# A nanobody against a Lachnospiraceae GNAT acetyltransferase

A cysteine lies on a strand of this GNAT family acetyltransferase from Lachnospiraceae, within a site that also includes helices and acidic loops. The binder is a nanobody with three binding loops, CDR1 to CDR3. All structures and outcomes here are computed, so even a believable effect remains an unmeasured prediction.

Target: MMKAVRVTEEWQRAGVHYVRTQAMCLGFKIPLEGEFSDDTPEDEYILVMDGIYPVSTCRLHYLDEHTGKIERVATLESYRGKHYGQAGIIEAENWMREKGVTKIYINSRKAALGFYEKLGYTADFSQVSGSGEFECVMTEKELA

Starting nanobody: EVQLVESGGGLVQAGGSLRLSCVASGITIRFSSLAWYRQPPGNERDWVATISDRPIRYADSVKGRFTVSRDNAKNTLYLQMNSLEPEDTATYYCWDGDWLIWGQGTLVTVSS

This is the structural model for those sequences.
Amino acid sequence: MMKAVRVTEEWQRAGVHYVRTQAMCLGFKIPLEGEFSDDTPEDEYILVMDGIYPVSTCRLHYLDEHTGKIERVATLESYRGKHYGQAGIIEAENWMREKGVTKIYINSRKAALGFYEKLGYTADFSQVSGSGEFECVMTEKELA
Amino acid sequence: EVQLVESGGGLVQAGGSLRLSCVASGITIRFSSLAWYRQPPGNERDWVATISDRPIRYADSVKGRFTVSRDNAKNTLYLQMNSLEPEDTATYYCWDGDWLIWGQGTLVTVSS
């Protein structure tokens, strides 16, 4: 039923676009041109399927030979809290590890911090300015 | 308490220049995917430019005239606007695509 795939086909990339349009463009009133302004044909994605339906995605970004970032994490609203996002992150980590990545960064909202911590990410609070409260924080994970 | 605050808007003659700033607080912008958008009076919000760890991207309507940049030490995103035209009249917003937050906007009016 749940299946995380490495996007290699046009129909899979269409699933990525669908999920981001629903979760980002409609949810935050972001024009399509802006949301997809920096995607390229060479970009790598994970798409998470519920049977035939695309429901979650993320984009892999390589900062250097050993350092990666998982970005554009998006899950359809009705599928949140059901492990689809987790399956996507795990498969992204596997793919990055195969390419020699040893460290991954993910920016996390406060509300999602527990989710990333359960996946082995550690918050870096040294980047949070000012008041002693935070809404967002960078997280990082060393890969084995 | 995460905020993006735009400034630098105002009235300028066609052909003139303006520099917009977007100051972030409560986060660092160093690792963010950041963008400028603009909303002309009575119209939808349009994309202007995107800056991240990737090659910078510009909308066709501003390419060659506008330059986006950031200063990580000042936690500030900039938009340098040259050769302004009346069609550039809009409220300009900054957007952080990682923290999913809009600024409140700064008005630019270009008169002929």

Numbering is sequential along each chain, with no antibody scheme. Every swap is in the nanobody, and each round builds on the template, the best design so far.

## W95Y and W99F

In CDR3, W95 rests against target F28 and I30, while W99 lines N107, S108, C136 and V137 and makes a backbone hydrogen bond to R109. Do W95Y and W99F improve or worsen predicted binding?

Neither, so the template stays. Y95 keeps only I30, and F99 loses the R109 bond but reaches M138. Smaller aromatic rings seem tolerable as a pair.

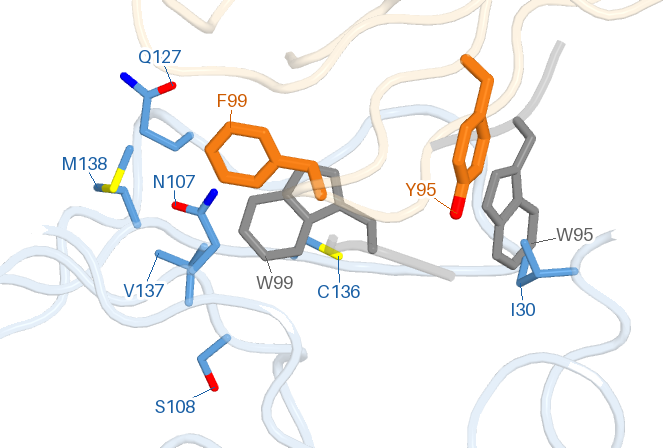
W95Y and W99F near target I30, N107 and C136, with old side chains gray, new ones orange and target residues blue. Here and below, any dashes link polar atoms that lie close in one sampled model; the description keeps to bonds found in a majority of the models.

## T50V and G97V

T50 in CDR2 hydrogen-bonds to target S37, and G97 in CDR3 grazes R72. Can the T50V, G97V variant out-bind the template?

No, it is predicted to fall short. Valine has no hydroxyl to bond with S37, and V97 gains nothing. Nanobody W99 also loses its R109 bond, so either swap could be responsible.

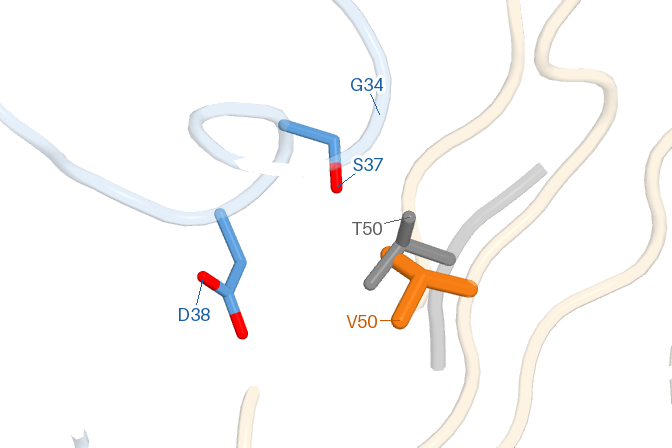
T50V beside target G34, S37 and D38.

## G26L, I27L and R30Q

In CDR1, G26 has no lasting contact, I27 leans on target C136 and R30 brushes Q127. True or false: G26L, I27L and R30Q boost predicted affinity?

True, it goes up, and all three enter the template. L26 only skims target S129, while L27 and Q30 have no stable partner. Nanobody S33 gains a hydrogen bond to R72, so the benefit may come indirectly, through the loop's shape.

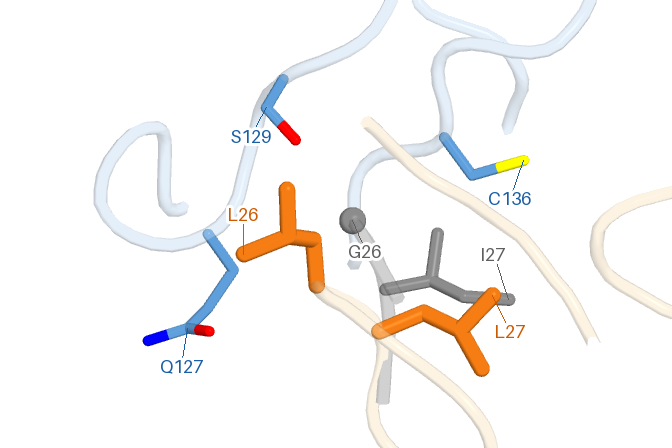
G26L and I27L with target Q127, S129 and C136.

## L26G and S52T

L26 lightly touches target S129, as S52 in CDR2 does D38. Do L26G and S52T help or hurt?

They hurt predicted binding and are dropped. G26 skims target F134 to C136, T52 stays marginal, and nanobody D53 leaves L63. Glycine may loosen CDR1, though its effect is not isolated.

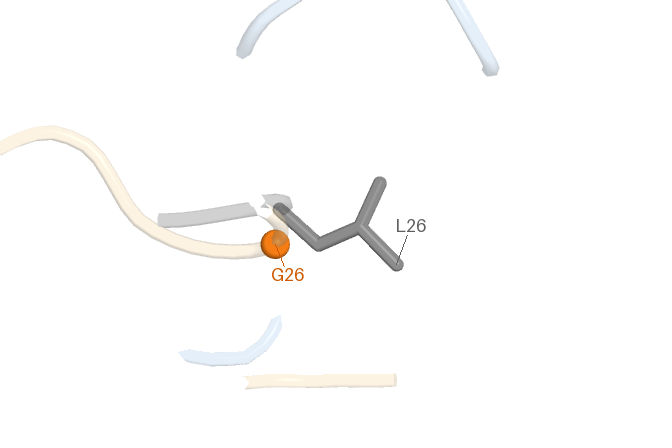
L26G, with the old binder laid onto the new pose and no target residue close enough to draw.

## W99Y

W99 now lies against target N107, C136 and V137. Can W99Y out-bind the template?

Yes, by prediction, and it is carried forward. Y99 keeps those neighbors, adds S108, and hydrogen-bonds to N107 and, through the backbone, R109. Nanobody L26 and L27 also engage C136. A slimmer ring with a polar tip probably suits this partly polar strand surface.

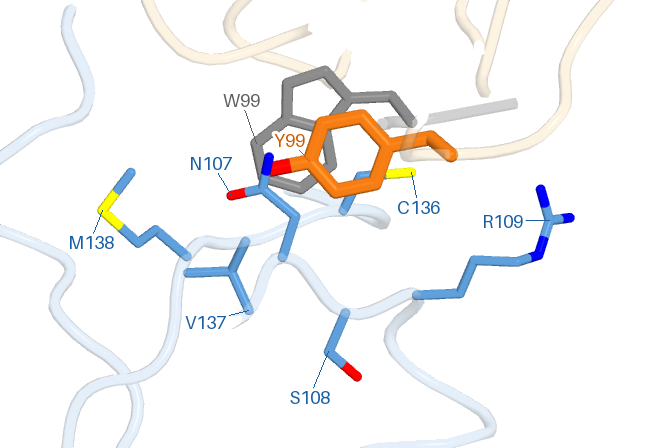
W99Y among target N107, S108, R109 and C136.

## L26G, L27I and Y99W

L26 makes backbone hydrogen bonds with target E135 and C136, L27 touches C136, and Y99 bonds to N107 and R109. True or false: reverting through L26G, L27I and Y99W raises affinity?

False; predicted affinity drops sharply. Those hydrogen bonds vanish, I27 loses its hold, and W99 touches just E135 and C136. CDR1 and CDR3 may support each other here.

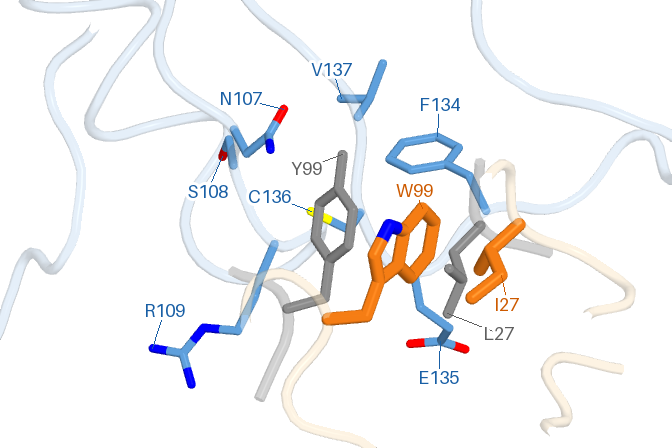
Y99W and L27I near target N107, R109, E135 and C136.

## T28S and S32Q

In CDR1, T28 skims target Q127 to S129, and S32 only just reaches N107. Do T28S and S32Q improve or worsen binding?

They improve it in the model and join the template. S28 settles against target F134, while Q32 hydrogen-bonds to N107 and touches C136, plausibly thanks to its longer reach. Nanobody D53 gains a salt bridge to K69, although some hydrogen bonds elsewhere are lost. The swaps share the credit.

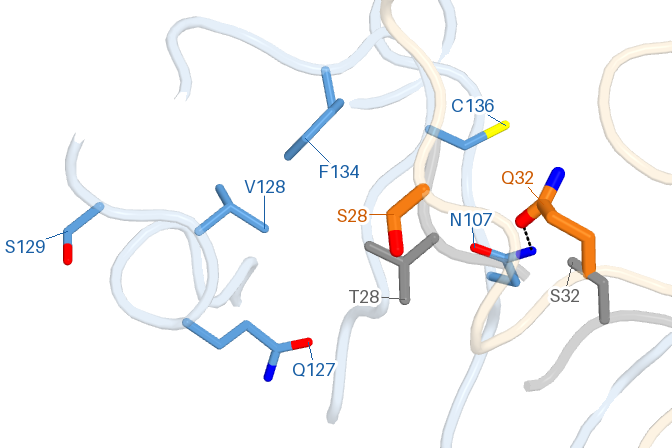
T28S and S32Q with target N107, F134 and C136.

## L26I

L26 pairs backbone to backbone with target E135. Can the L26I variant out-bind the template?

No, it is predicted to fall far short. I26 moves onto target V128 and loses the pairing, and the nanobody's D53 salt bridge breaks. Branching next to the backbone may disfavor the loop shape that leucine allows.

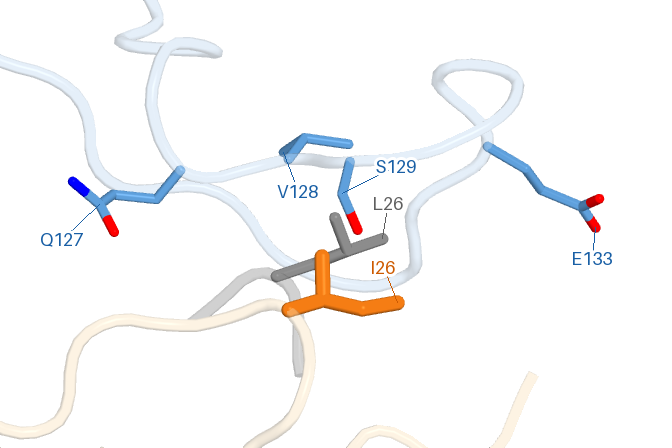
L26I near target V128, S129 and E133, with the old binder laid onto the new pose.

## R54T

R54 in CDR2 forms salt bridges with target D43 and E71, hydrogen-bonds to the D38 backbone, and lies along H61 and the like-charged R59. True or false: R54T boosts affinity?

False; computed affinity falls steeply. T54 touches only target T40, and the nanobody shifts. A short, neutral side chain evidently cannot replace arginine among these acidic residues.

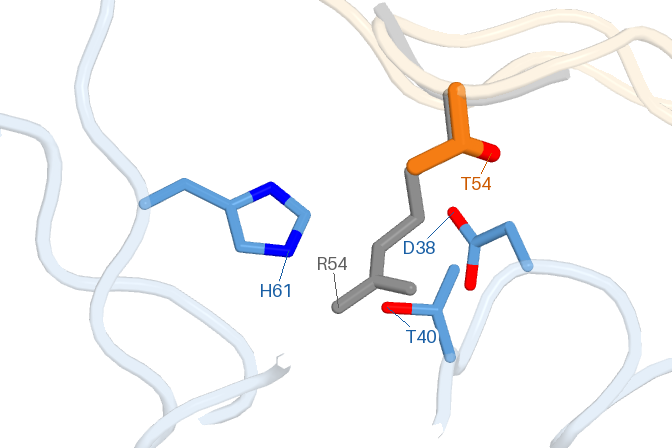
R54T near target D38, T40 and H61, with the old binder laid onto the new pose.

## L27Y, D53F and D98N

L27 touches target C136, D53 in CDR2 pairs with K69 close to E71, and D98 in CDR3 brushes N107 and R109. Do L27Y, D53F and D98N help or hurt?

They hurt predicted binding badly. Y27 finds no stable partner, F53 meets K69 without a salt bridge, and N98 remains peripheral. Losing both the C136 contact and the charge pair may explain it.

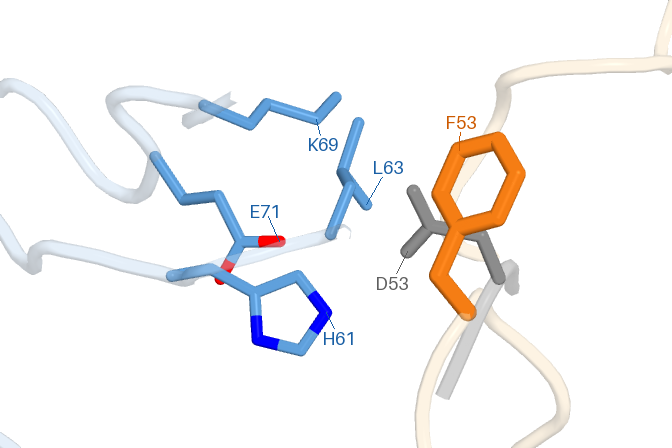
D53F among target H61, L63, K69 and E71.

## T50L, R54Q and D98T

T50 bonds to target S37, R54 bridges D43 and E71, and D98 grazes N107 and R109. Can a variant with T50L, R54Q and D98T out-bind the template?

No, its predicted binding is far weaker. The model cannot place it reliably, so new contacts are unknown. Removing R54's charge is a likely contributor, given R54T.

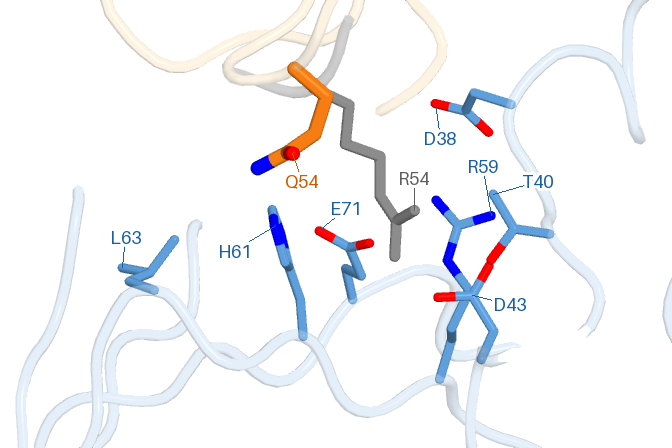
R54Q near target D38, D43 and E71, with the variant laid onto the earlier design's pose.

## L26V, L27H and Y99F

L26 bonds to the target's E135 backbone, L27 touches C136, and Y99 now rests against R109, E135 and C136. True or false: L26V, L27H and Y99F raise affinity?

False; modelled affinity is much lower. V26 loses the backbone pairing and F99 leaves E135, though H27 keeps C136 and bonds to S129. Valine branches like isoleucine, so it may repeat the L26I problem.

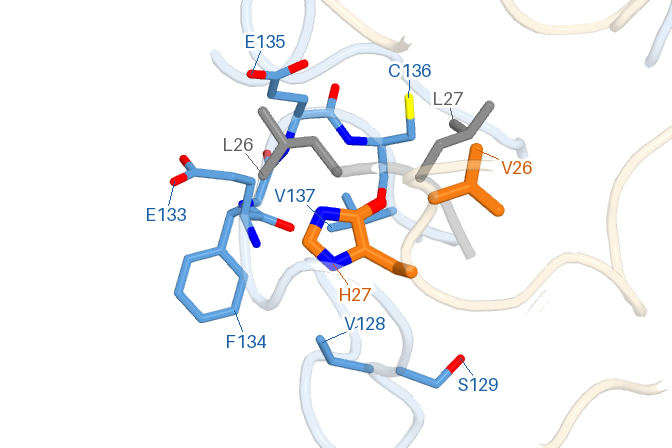
L26V and L27H near target S129, E135 and C136, with the old binder laid onto the new pose.

## Q32N and D53L

Q32 bonds to target N107 and touches C136, while D53 pairs with K69. Do Q32N and D53L improve or worsen binding?

They worsen it in the prediction. The shorter N32 keeps N107 but misses C136, and L53 trades the salt bridge for contact with H61 and L63. That greasy contact apparently does not cover the losses.

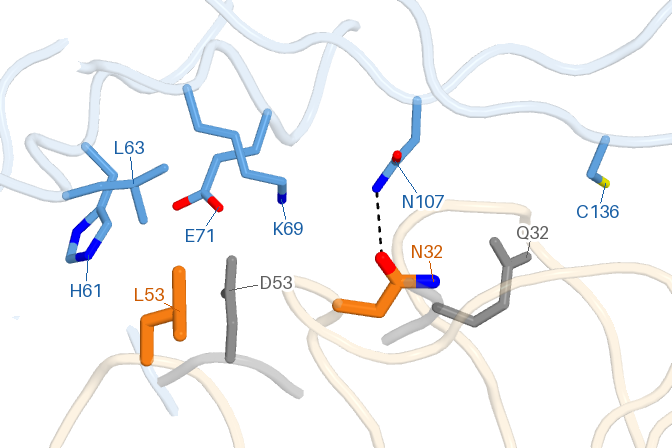
Q32N and D53L with target H61, L63, K69, N107 and C136.

## L27F, R57E and L100E

L27 leans on target C136, R57 in CDR2 on D38, and L100 in CDR3 on M24 and F28. Can L27F, R57E and L100E together out-bind the template?

No, they are predicted to trail far behind. F27 only brushes E135, and E57 puts an acid against D38. E100 gains a salt bridge to R109 but sits against hydrophobic M24 and F28. Either charge could be costly.

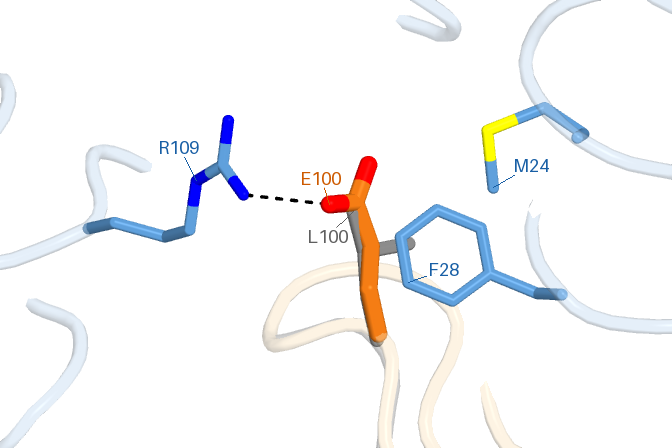
L100E beside target M24, F28 and R109.

## D53S, G97A and L100I

D53 pairs with target K69, G97 grazes R72, and L100 covers M24 and F28. True or false: D53S, G97A and L100I boost affinity?

False; expected affinity goes down heavily. S53 hydrogen-bonds to H61, while A97 and I100 keep the old partners. The lost salt bridge may matter, but the contacts do not clearly explain so large a drop.

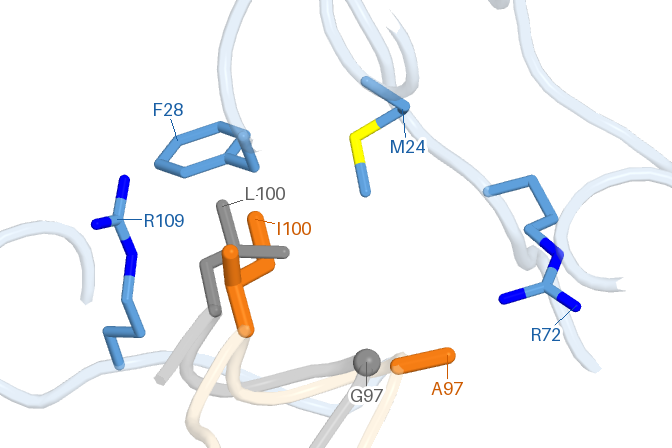
L100I and G97A with target M24, F28, R72 and R109.

## S33D

S33 in CDR1 lightly touches target R72. Does S33D improve or worsen binding?

Neither; it looks neutral in the model, and the template stays. D33 forms a salt bridge with R72 but sits near D38, so attraction and repulsion may cancel.

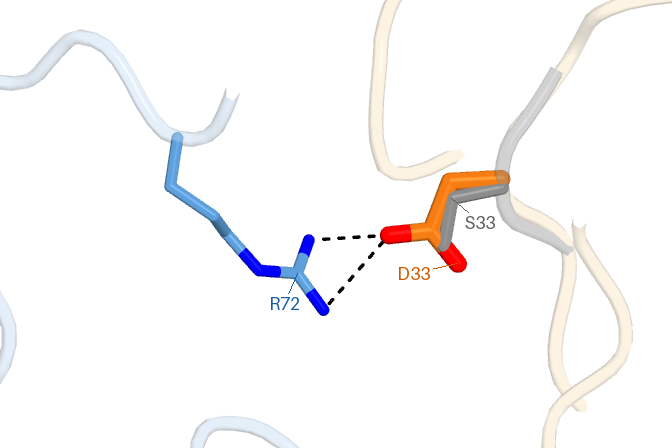
S33D beside target R72.

## The overall best design

The best design carries G26L, I27L, T28S, R30Q, S32Q and W99Y. It is predicted to bind far better than the start, with a confidently modelled interface.

Final nanobody: EVQLVESGGGLVQAGGSLRLSCVASLLSIQFQSLAWYRQPPGNERDWVATISDRPIRYADSVKGRFTVSRDNAKNTLYLQMNSLEPEDTATYYCWDGDYLIWGQGTLVTVSS

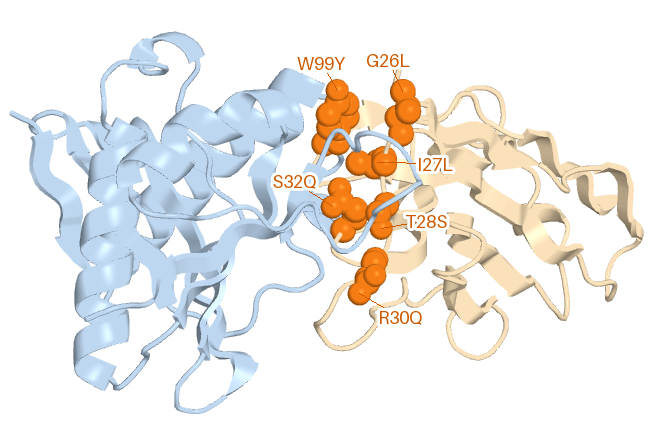
The final complex, with the target pale blue, the binder pale orange and side chains that differ from the start as orange spheres.

## What does this target want from a binder?

The predictions favor a long, positive side chain at nanobody position 54, reaching target D43 and E71. Beside it, they lean toward an acid at 53 for K69 and a hydroxyl at 50 for S37, though neither is tested alone.

Around target C136, they favor leucine at nanobody position 26, whose backbone pairs with E135, and tyrosine over tryptophan at 99. The best design also has L27 against C136, a small S28 against F134, and a Q32 long enough to reach both N107 and C136. Nanobody Y37, W47, W95 and L100 supply aromatic and hydrophobic cover across target M24, F28, I30 and G34.

The predictions argue most directly against isoleucine at nanobody position 26 and a short, neutral residue at 54. Evidence from combined swaps also discourages glycine or valine at 26, aromatic rings at 27, acids at 57 and 100, and any side chain at 97. A new salt bridge is no guarantee of a predicted gain, especially with a like charge nearby.